Mutating a minibinder against a Spiroplasma cellobiose PTS IIA protein

The target is the cellobiose-specific IIA component of a Spiroplasma phosphotransferase system (PTS), or possibly one domain of it: MEKINLEEVSMFIISSAGIAKSNAILAIKAAKKLEFEKAEELLKIAEQEMINAHHAHFEVVSREATGKQLDFKLLFVHAEDQFLTTQAMIDLSKEMIEMYKIVHKK

The starting binder has 69 residues: HVPDNASPEARRALRRFLRSVIRFARETGDREGERRARHTLRAFRRGEMSLFEAFIIAFETFVQIAWNQ

Modelled complex:
């Protein structure tokens, strides 16, 4: 029975979240310049990256739920914090872009 | 050369992350971040740097670029 490589999964989650965060930051910058189509495109990329991070995260949680114990890795705790904070950042980025659209229209 | 046991999937993911950091640095005008990320990608492709070493530098470079915004 193959064991999950928690280090590699953690690095994948962190990397995918990093890509998502950079695109979210660029989306906000585009919205500040009134480039709303570009901002939406960048947010879509960020959300697509989080889909992959979510699947990898769920795979780890599912394996532990079936009773297979996983060794603790501080790197996986870091992956958890990056996954959750990136999700929140994307949600806030959407609200900020909507705010720029509202302000621009006034 | 630095030996490591990284899976092909993990190596592809890190290269993709490094390319993203290079683009992020370029789009934000962070020339030092771009140089560091490009150097790291080259070193990793040449086997001069392990998966974990390259990952740490990639992430630290990303954080620095984001911090300067």
């Amino acid at each position: 029975m193959e064991k999950i490589n928690l280090e590699e999964v953690s690095m994948f989650i962190i990397s995918s979240a990093g890509i998502a965060k950079s695109n979210a930051i660029l989306a906000i910058k585009a919205a500040k310049k009134l480039e709303f189509e570009k901002a939406e495109e960048l947010l879509k990329i960020a959300e697509q990256e989080m889909i992959n991070a979510h699947h990898a995260h769920f795979e780890v949680v599912s394996r532990e739920a079936t009773g297979k114990q996983l060794d603790f890795k501080l790197l996986f705790v870091h992956a958890e914090d990056q996954f959750l904070t990136t999700q929140a950042m994307i949600d806030l980025s959407k609200e900020m872009i909507e705010m720029y659209k509202i302000v621009h229209k006034k | 050369h630095v030996p490591d046991n990284a899976s092909p999937e993990a190596r592809r993911a890190l290269r993709r992350f490094l390319r993203s950091v290079i683009r992020f640095a370029r789009e934000t005008g962070d020339r030092e971040g771009e140089r560091r990320a490009r150097h790291t990608l080259r070193a990793f492709r040449r086997g001069e740097m392990s998966l974990f070493e390259a990952f740490i530098i990639a992430f630290e470079t990303f954080v620095q670029i984001a911090w300067n915004q």

The site is a helical surface of the target. The binder's helix 1 lies along it, with Ala10 at target Glu8, Ala13 at target Phe12, Phe17 over target Ser15 and Gly18, and Phe24 against target Ser22, Ile25 and Leu26. From the binder's helix 3, Leu51, Phe55, Phe59 and Phe62 cover a strip that includes target Met11, Ile14, Gly18 and His78.

The structures and binding changes here all come from computation, and none is an experimental observation. Each mutant is compared with the parent, meaning the best design up to that point. Mutations always refer to the binder.

A6L is predicted to impair binding. Ala6 sits in a binder loop and only grazes target Glu8. The leucine mutant cannot be placed reliably on the target, so there are no new contacts to explain the loss.

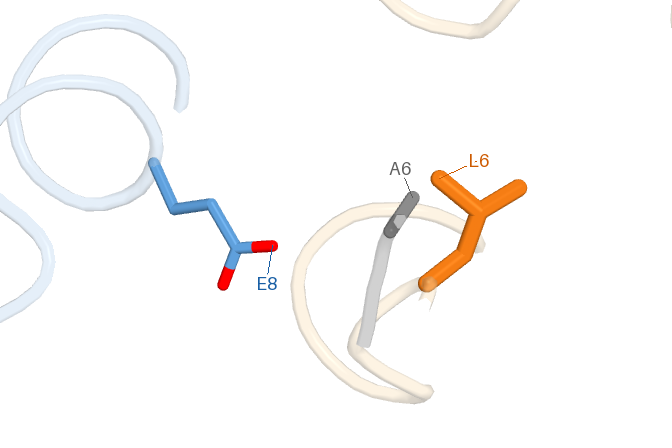
A6L beside target Glu8, with the old side chain in gray, the new one in orange and target residues in blue. Here and below, any dashes link polar atoms that lie close in one sampled model; only those that persist from model to model count as bonds in the text.

A13M leaves predicted binding about the same. Ala13, in helix 1, touches target Phe12, and methionine extends that contact to target Ser15 and Ser16. Binder Arg23 also gains a hydrogen bond to target Asn23. There is room for the longer side chain, but covering small polar residues with it may be worth little. The parent keeps alanine.

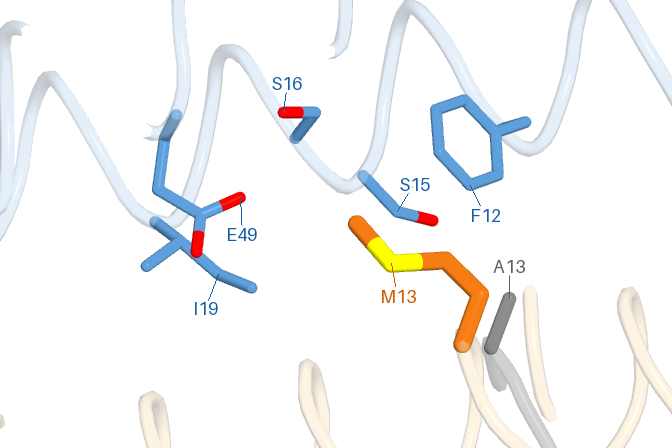
A13M with target Phe12, Ser15, Ser16, Ile19 and Glu49.

Together, S7Y, R16W and F17E are predicted to impair binding severely, and the mutant has no trustworthy bound structure. In the parent, loop residue Ser7 hydrogen bonds to target Glu8, Arg16 touches target Ile19 and forms a salt bridge with target Glu49, and Phe17 covers target Ser15 and Gly18. Tryptophan cannot make that salt bridge, and glutamate would put a charge where a ring lay against the helix. Either could be costly, but the three mutations cannot be separated.

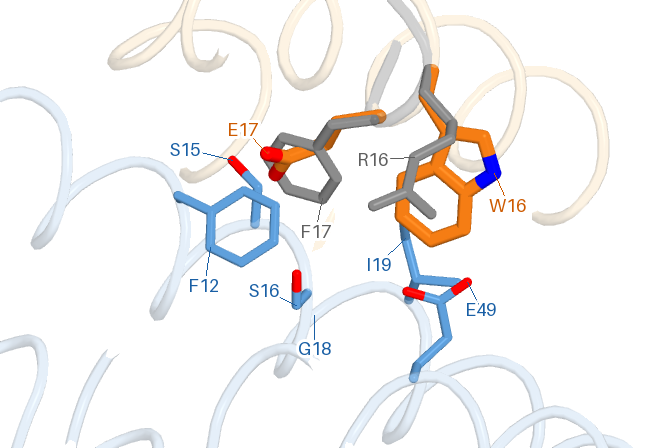
R16W and F17E laid onto the parent's pose, near target Ser15, Gly18, Ile19 and Glu49.

The next mutant combines S7H, F55V and F59L, and is predicted to impair binding. In the parent, Phe55 rests against target Met11 and Ile14, and Phe59 against target Ile14, His78 and Gln82. Shrinking both rings may leave this patch poorly filled, while histidine may disturb the hydrogen bonding of binder Ser7. With the mutant's placement uncertain, these remain guesses.

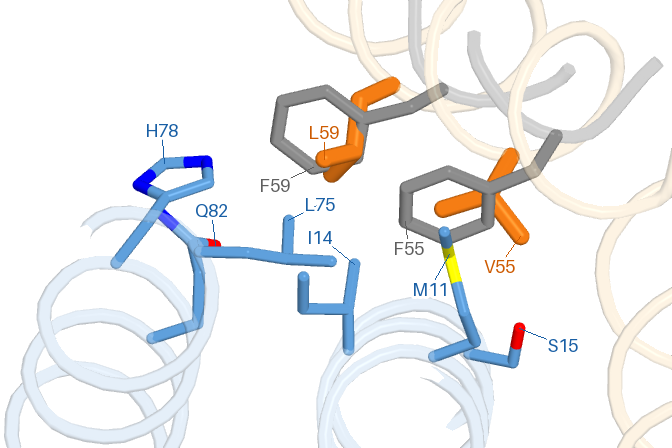
F55V and F59L near target Met11, Ile14, His78 and Gln82.

A6V, F24G and F55L are predicted to impair binding greatly, again without a dependable pose. Glycine removes the whole ring that meets target Ser22, Ile25 and Leu26, and it also tends to destabilize helices. That makes F24G a plausible suspect, though the loop mutation and the smaller side chain at 55 could contribute.

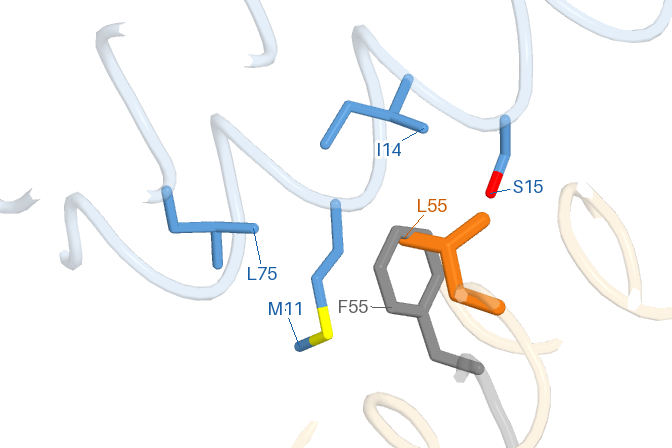
F55L with target Met11, Ile14, Ser15 and Leu75.

For A13F, F17Q and F55W, the prediction is a large impairment of binding. This mutant adds bulk beside target Phe12 and at target Met11 and Ile14, and swaps the ring over target Gly18 for a polar amide. Crowding and lost nonpolar contact are both possible, but no convincing complex emerges to distinguish them.

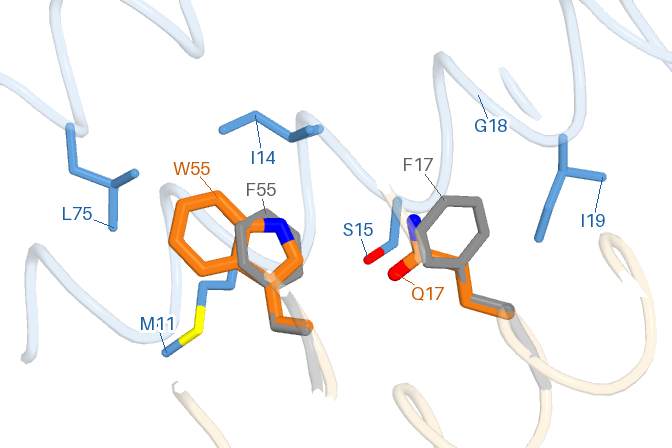
F55W and F17Q laid onto the parent's pose, near target Met11, Ile14, Ser15 and Gly18.

Binding is predicted to be badly impaired by S20D, F24M and F59I. Binder Ser20 lies against target Ile19, so aspartate would bring a charge next to a hydrophobic side chain, and the other two mutations each remove an interface ring. The mutant's position on the target is unresolved, and no single mutation can be blamed.

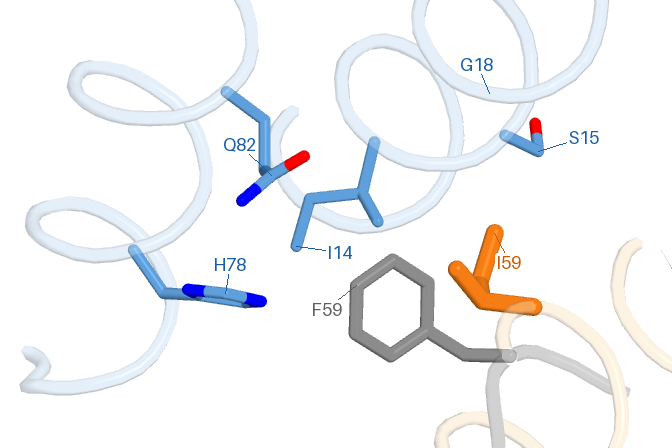
F59I with target Ile14, His78 and Gln82.

P3E, A10L and F59Y are predicted to improve binding. Position 3, in a loop, makes no lasting target contact as either residue. Ala10 touched only target Glu8, whereas Leu10 also reaches target Met11 and Phe12. Tyr59 keeps the old ring's contacts with target Ile14, His78 and Gln82 and adds a hydrogen bond to His78. Binder Arg16 loses touch with target Ile19. Wider nonpolar coverage and the new hydrogen bond are both reasonable sources of the gain, though neither is isolated. All three mutations go into the new parent.

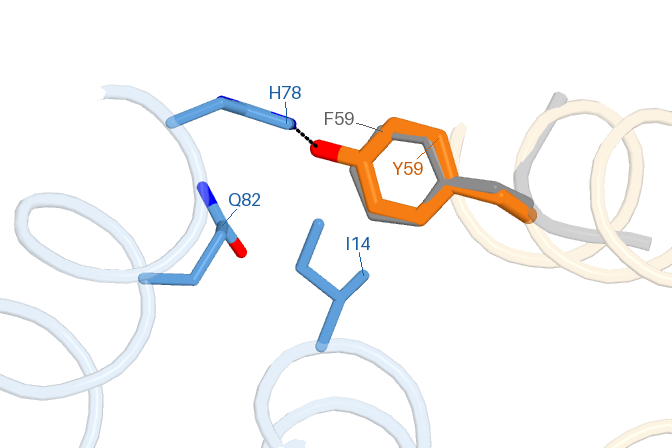
F59Y with target Ile14, His78 and Gln82.

L51A is predicted to improve binding. Leu51, in helix 3, leans on target Met11, while alanine makes no steady target contact. Elsewhere, binder Ser20 gains a hydrogen bond to target Ser22. Perhaps trimming the leucine lets the binder settle a little differently, but the contacts do not establish a cause. This mutant becomes the parent.

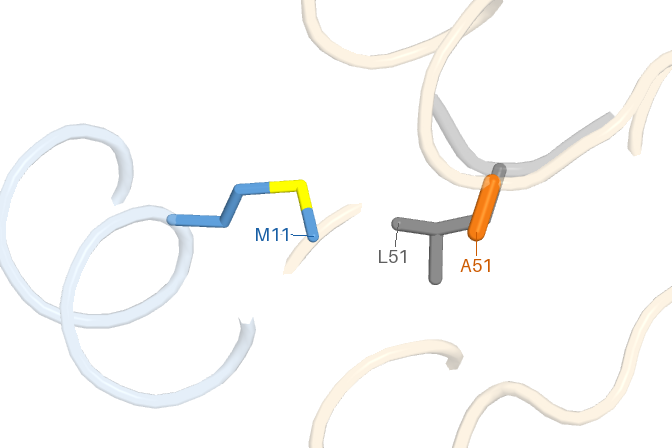
L51A beside target Met11.

A13M, tried on this newer parent, makes no appreciable difference to predicted binding. Methionine again adds target Ser15 and Ser16 to the existing contact with target Phe12. The same result in two backgrounds suggests that the extra reach is simply tolerated, and Ala13 stays.

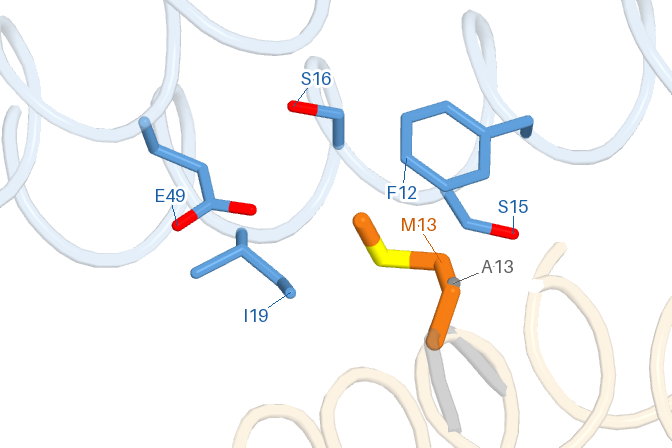
A13M on the newer parent, with target Phe12, Ser15 and Ser16.

F55W on its own is predicted to impair binding sharply. Tryptophan keeps the contacts with target Met11 and Ile14, and even adds hydrogen bonds to the Met11 backbone and to target Ser15. However, the bond between binder Ser20 and target Ser22 disappears. One inference is that the larger ring shifts the binder at a cost the new bonds cannot repay.

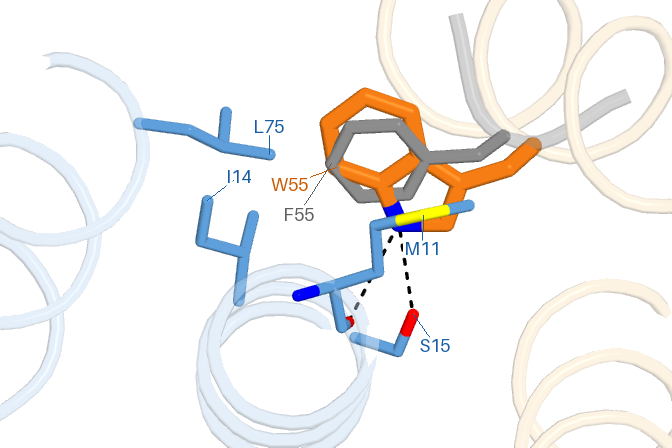
F55W with target Met11, Ile14, Ser15 and Leu75.

With F62N, binding is predicted to improve. Phe62, in helix 3, lies across target Gly18, Lys21 and Ser22. Asparagine gives up that packing and hydrogen bonds to the backbone of Gly18, which a short amide can approach because glycine has no side chain in the way. Binder Arg16 also gains a hydrogen bond to target Ser16, and binder Glu27 a salt bridge with target Lys38, so the benefit may partly reflect better seating of helix 1. Asn62 is carried forward.

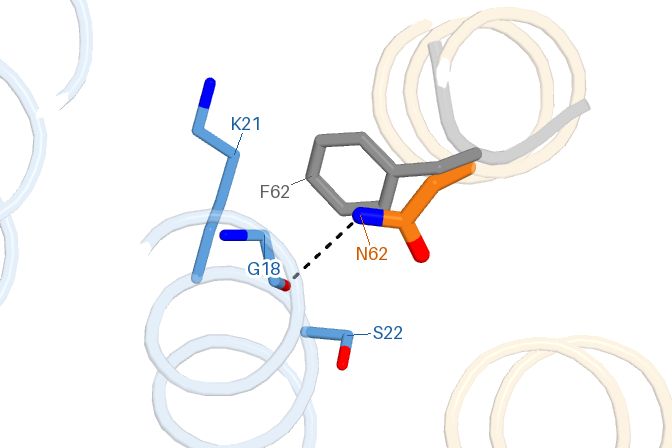
F62N with target Gly18, Lys21 and Ser22.

Y59I is predicted to impair binding. In the current parent, Tyr59 touches target Ile14 and His78 and hydrogen bonds to the histidine. Isoleucine retains only the Ile14 contact. Being shorter and lacking a polar group, it probably cannot serve both the hydrophobic and the polar side of this patch.

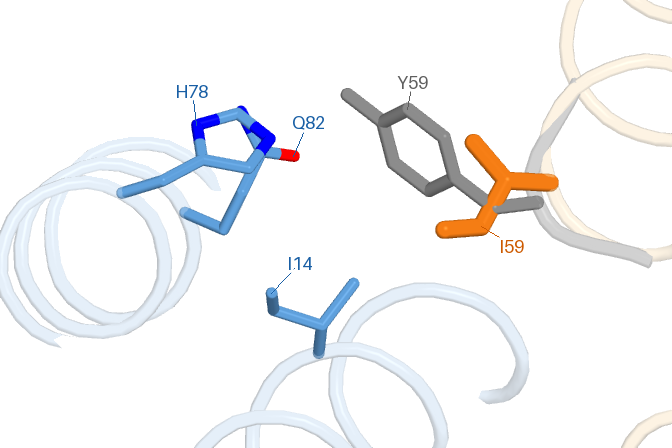
Y59I with target Ile14, His78 and Gln82.

A large impairment of binding is predicted for L10R. Arginine touches target Glu8 and Met11, just as leucine does in the parent, but forms no salt bridge with the glutamate. Farther along helix 1, Arg16 loses its bond to target Ser16 and Glu27 its salt bridge to target Lys38. An unpaired charge beside the methionine may be unfavorable enough to unsettle the helix.

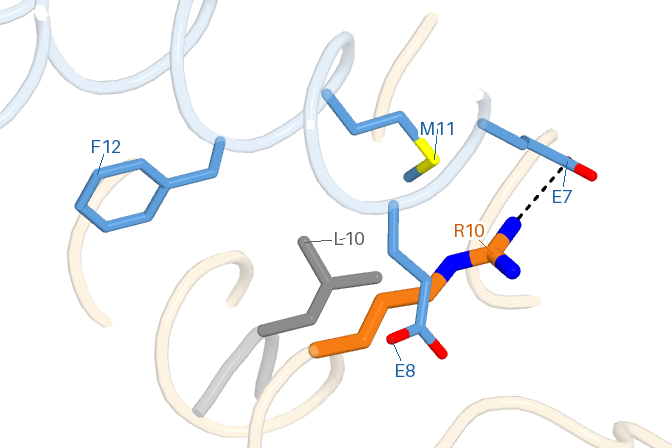
L10R with target Glu7, Glu8, Met11 and Phe12.

F17L, F55V and Y59D in combination are predicted to impair binding. All three smaller residues keep their partners on the target: Leu17 meets Ser15, Gly18 and Ile19, Val55 meets Met11 and Ile14, and Asp59 meets Ile14 and His78, hydrogen bond included. Binder Glu9 and Leu10 gain contact with target Phe12, and binder Thr28 with target Lys29, while binder Arg16 loses its bond to target Ser16. Touching the same residues need not mean filling the space as well, which may be the trouble here.

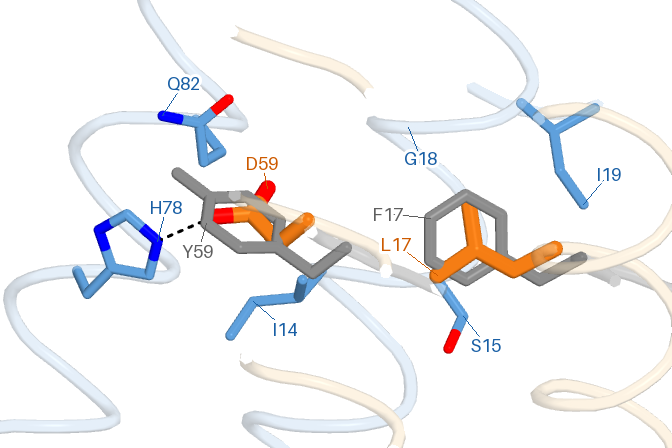
Y59D and F17L with target Ile14, Ser15, Gly18, Ile19 and His78.

F55V alone is predicted to impair binding. Valine still reaches target Met11 and Ile14, and binder Leu10 and Phe52 pick up target Phe12 and Leu75, respectively. But binder Tyr59 loses target Ile14, and binder Arg16 and Ser20 lose their hydrogen bonds to target Ser16 and Ser22. Taken with F55W, this suggests that phenylalanine is the size that keeps the surrounding contacts in register. It also means the preceding triple mutant says little about Leu17 or Asp59 individually.

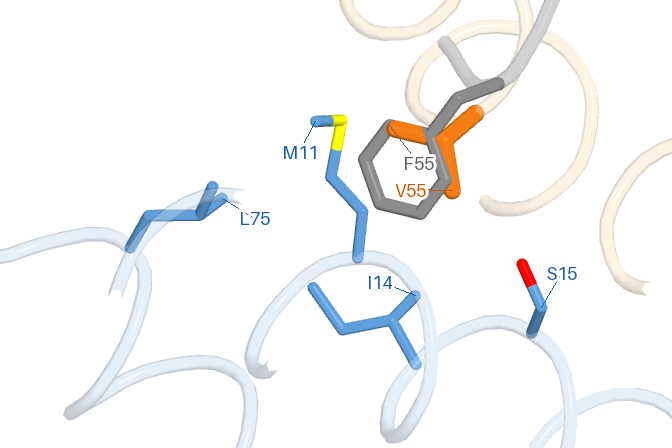
F55V with target Met11, Ile14, Ser15 and Leu75.

S20Q is predicted to impair binding. Like the serine, glutamine touches target Ile19 and hydrogen bonds to target Ser22, and it adds a bond to target Asn23. The contacts therefore do not explain the loss, although a longer, more flexible side chain may be costly to fit between the helices.

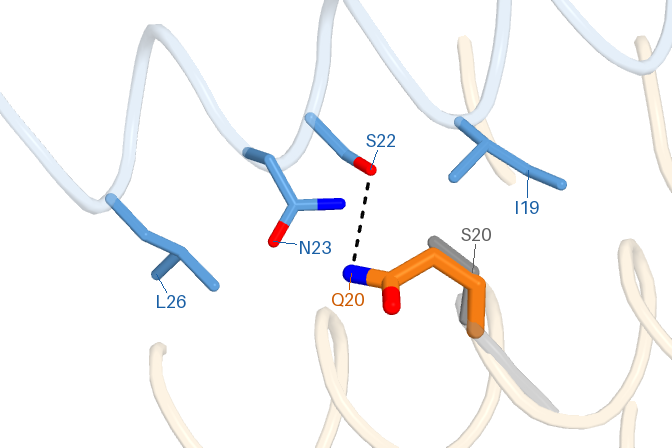
S20Q with target Ile19, Ser22, Asn23 and Leu26.

With A6F, predicted binding is essentially unchanged. Where alanine just brushes target Glu8, the ring lies against target Glu7, Glu8 and Met11, and binder Leu10 gains contact with target Phe12. Nonpolar contact with two glutamates may offer little. Since this large ring is tolerated, size alone is unlikely to explain the A6L result, though that mutant had a different parent. Ala6 is retained.

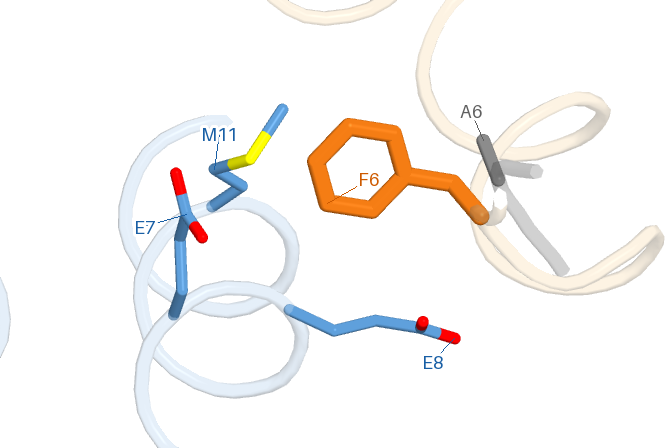
A6F with target Glu7, Glu8 and Met11.

The best design overall is the F62N mutant, carrying P3E, A10L, L51A, F59Y and F62N. It is predicted to bind far better than the starting binder, and its interface is modelled with confidence. Its sequence is: HVEDNASPELRRALRRFLRSVIRFARETGDREGERRARHTLRAFRRGEMSAFEAFIIAYETNVQIAWNQ

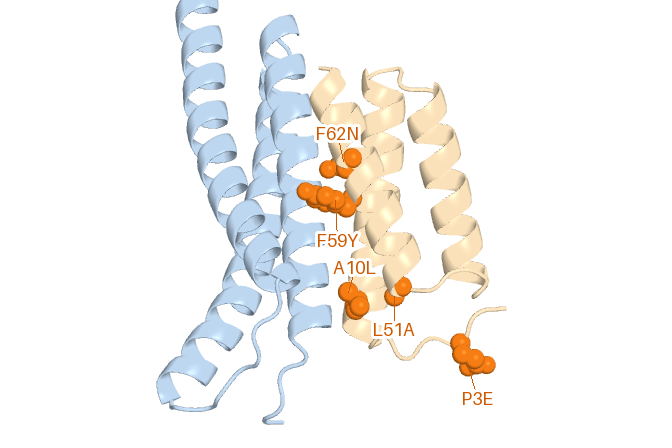
The final complex, with the target in pale blue, the binder in pale orange and the side chains that differ from the start as orange spheres.

For this target, the predictions favor well-fitted nonpolar side chains around its Met11 and Ile14. That means leucine at binder position 10, where arginine is very costly, and phenylalanine at 55, where both valine and tryptophan do worse. Position 59 favors tyrosine, which spans target Ile14 and His78 and hydrogen bonds to the latter. Phe17 and Phe24 cover the target helix from Ser15 to Leu26 and look worth keeping, although they were only changed alongside other mutations.

Elsewhere the predictions favor smaller residues: alanine at 51, serine at 20, and asparagine at 62 to meet the backbone of target Gly18. The modelled interface is also held by polar pairs, with binder Ser7 at target Glu8, binder Arg16 at target Ser16 and Glu49, binder Glu27 at target Lys38, and binder Gln69 at target Lys29. Extra bulk at 6 or 13 brings no predicted gain. Above all, avoid enlarging a side chain just to collect contacts, since Trp55 and Gln20 both add hydrogen bonds and are still predicted to impair binding.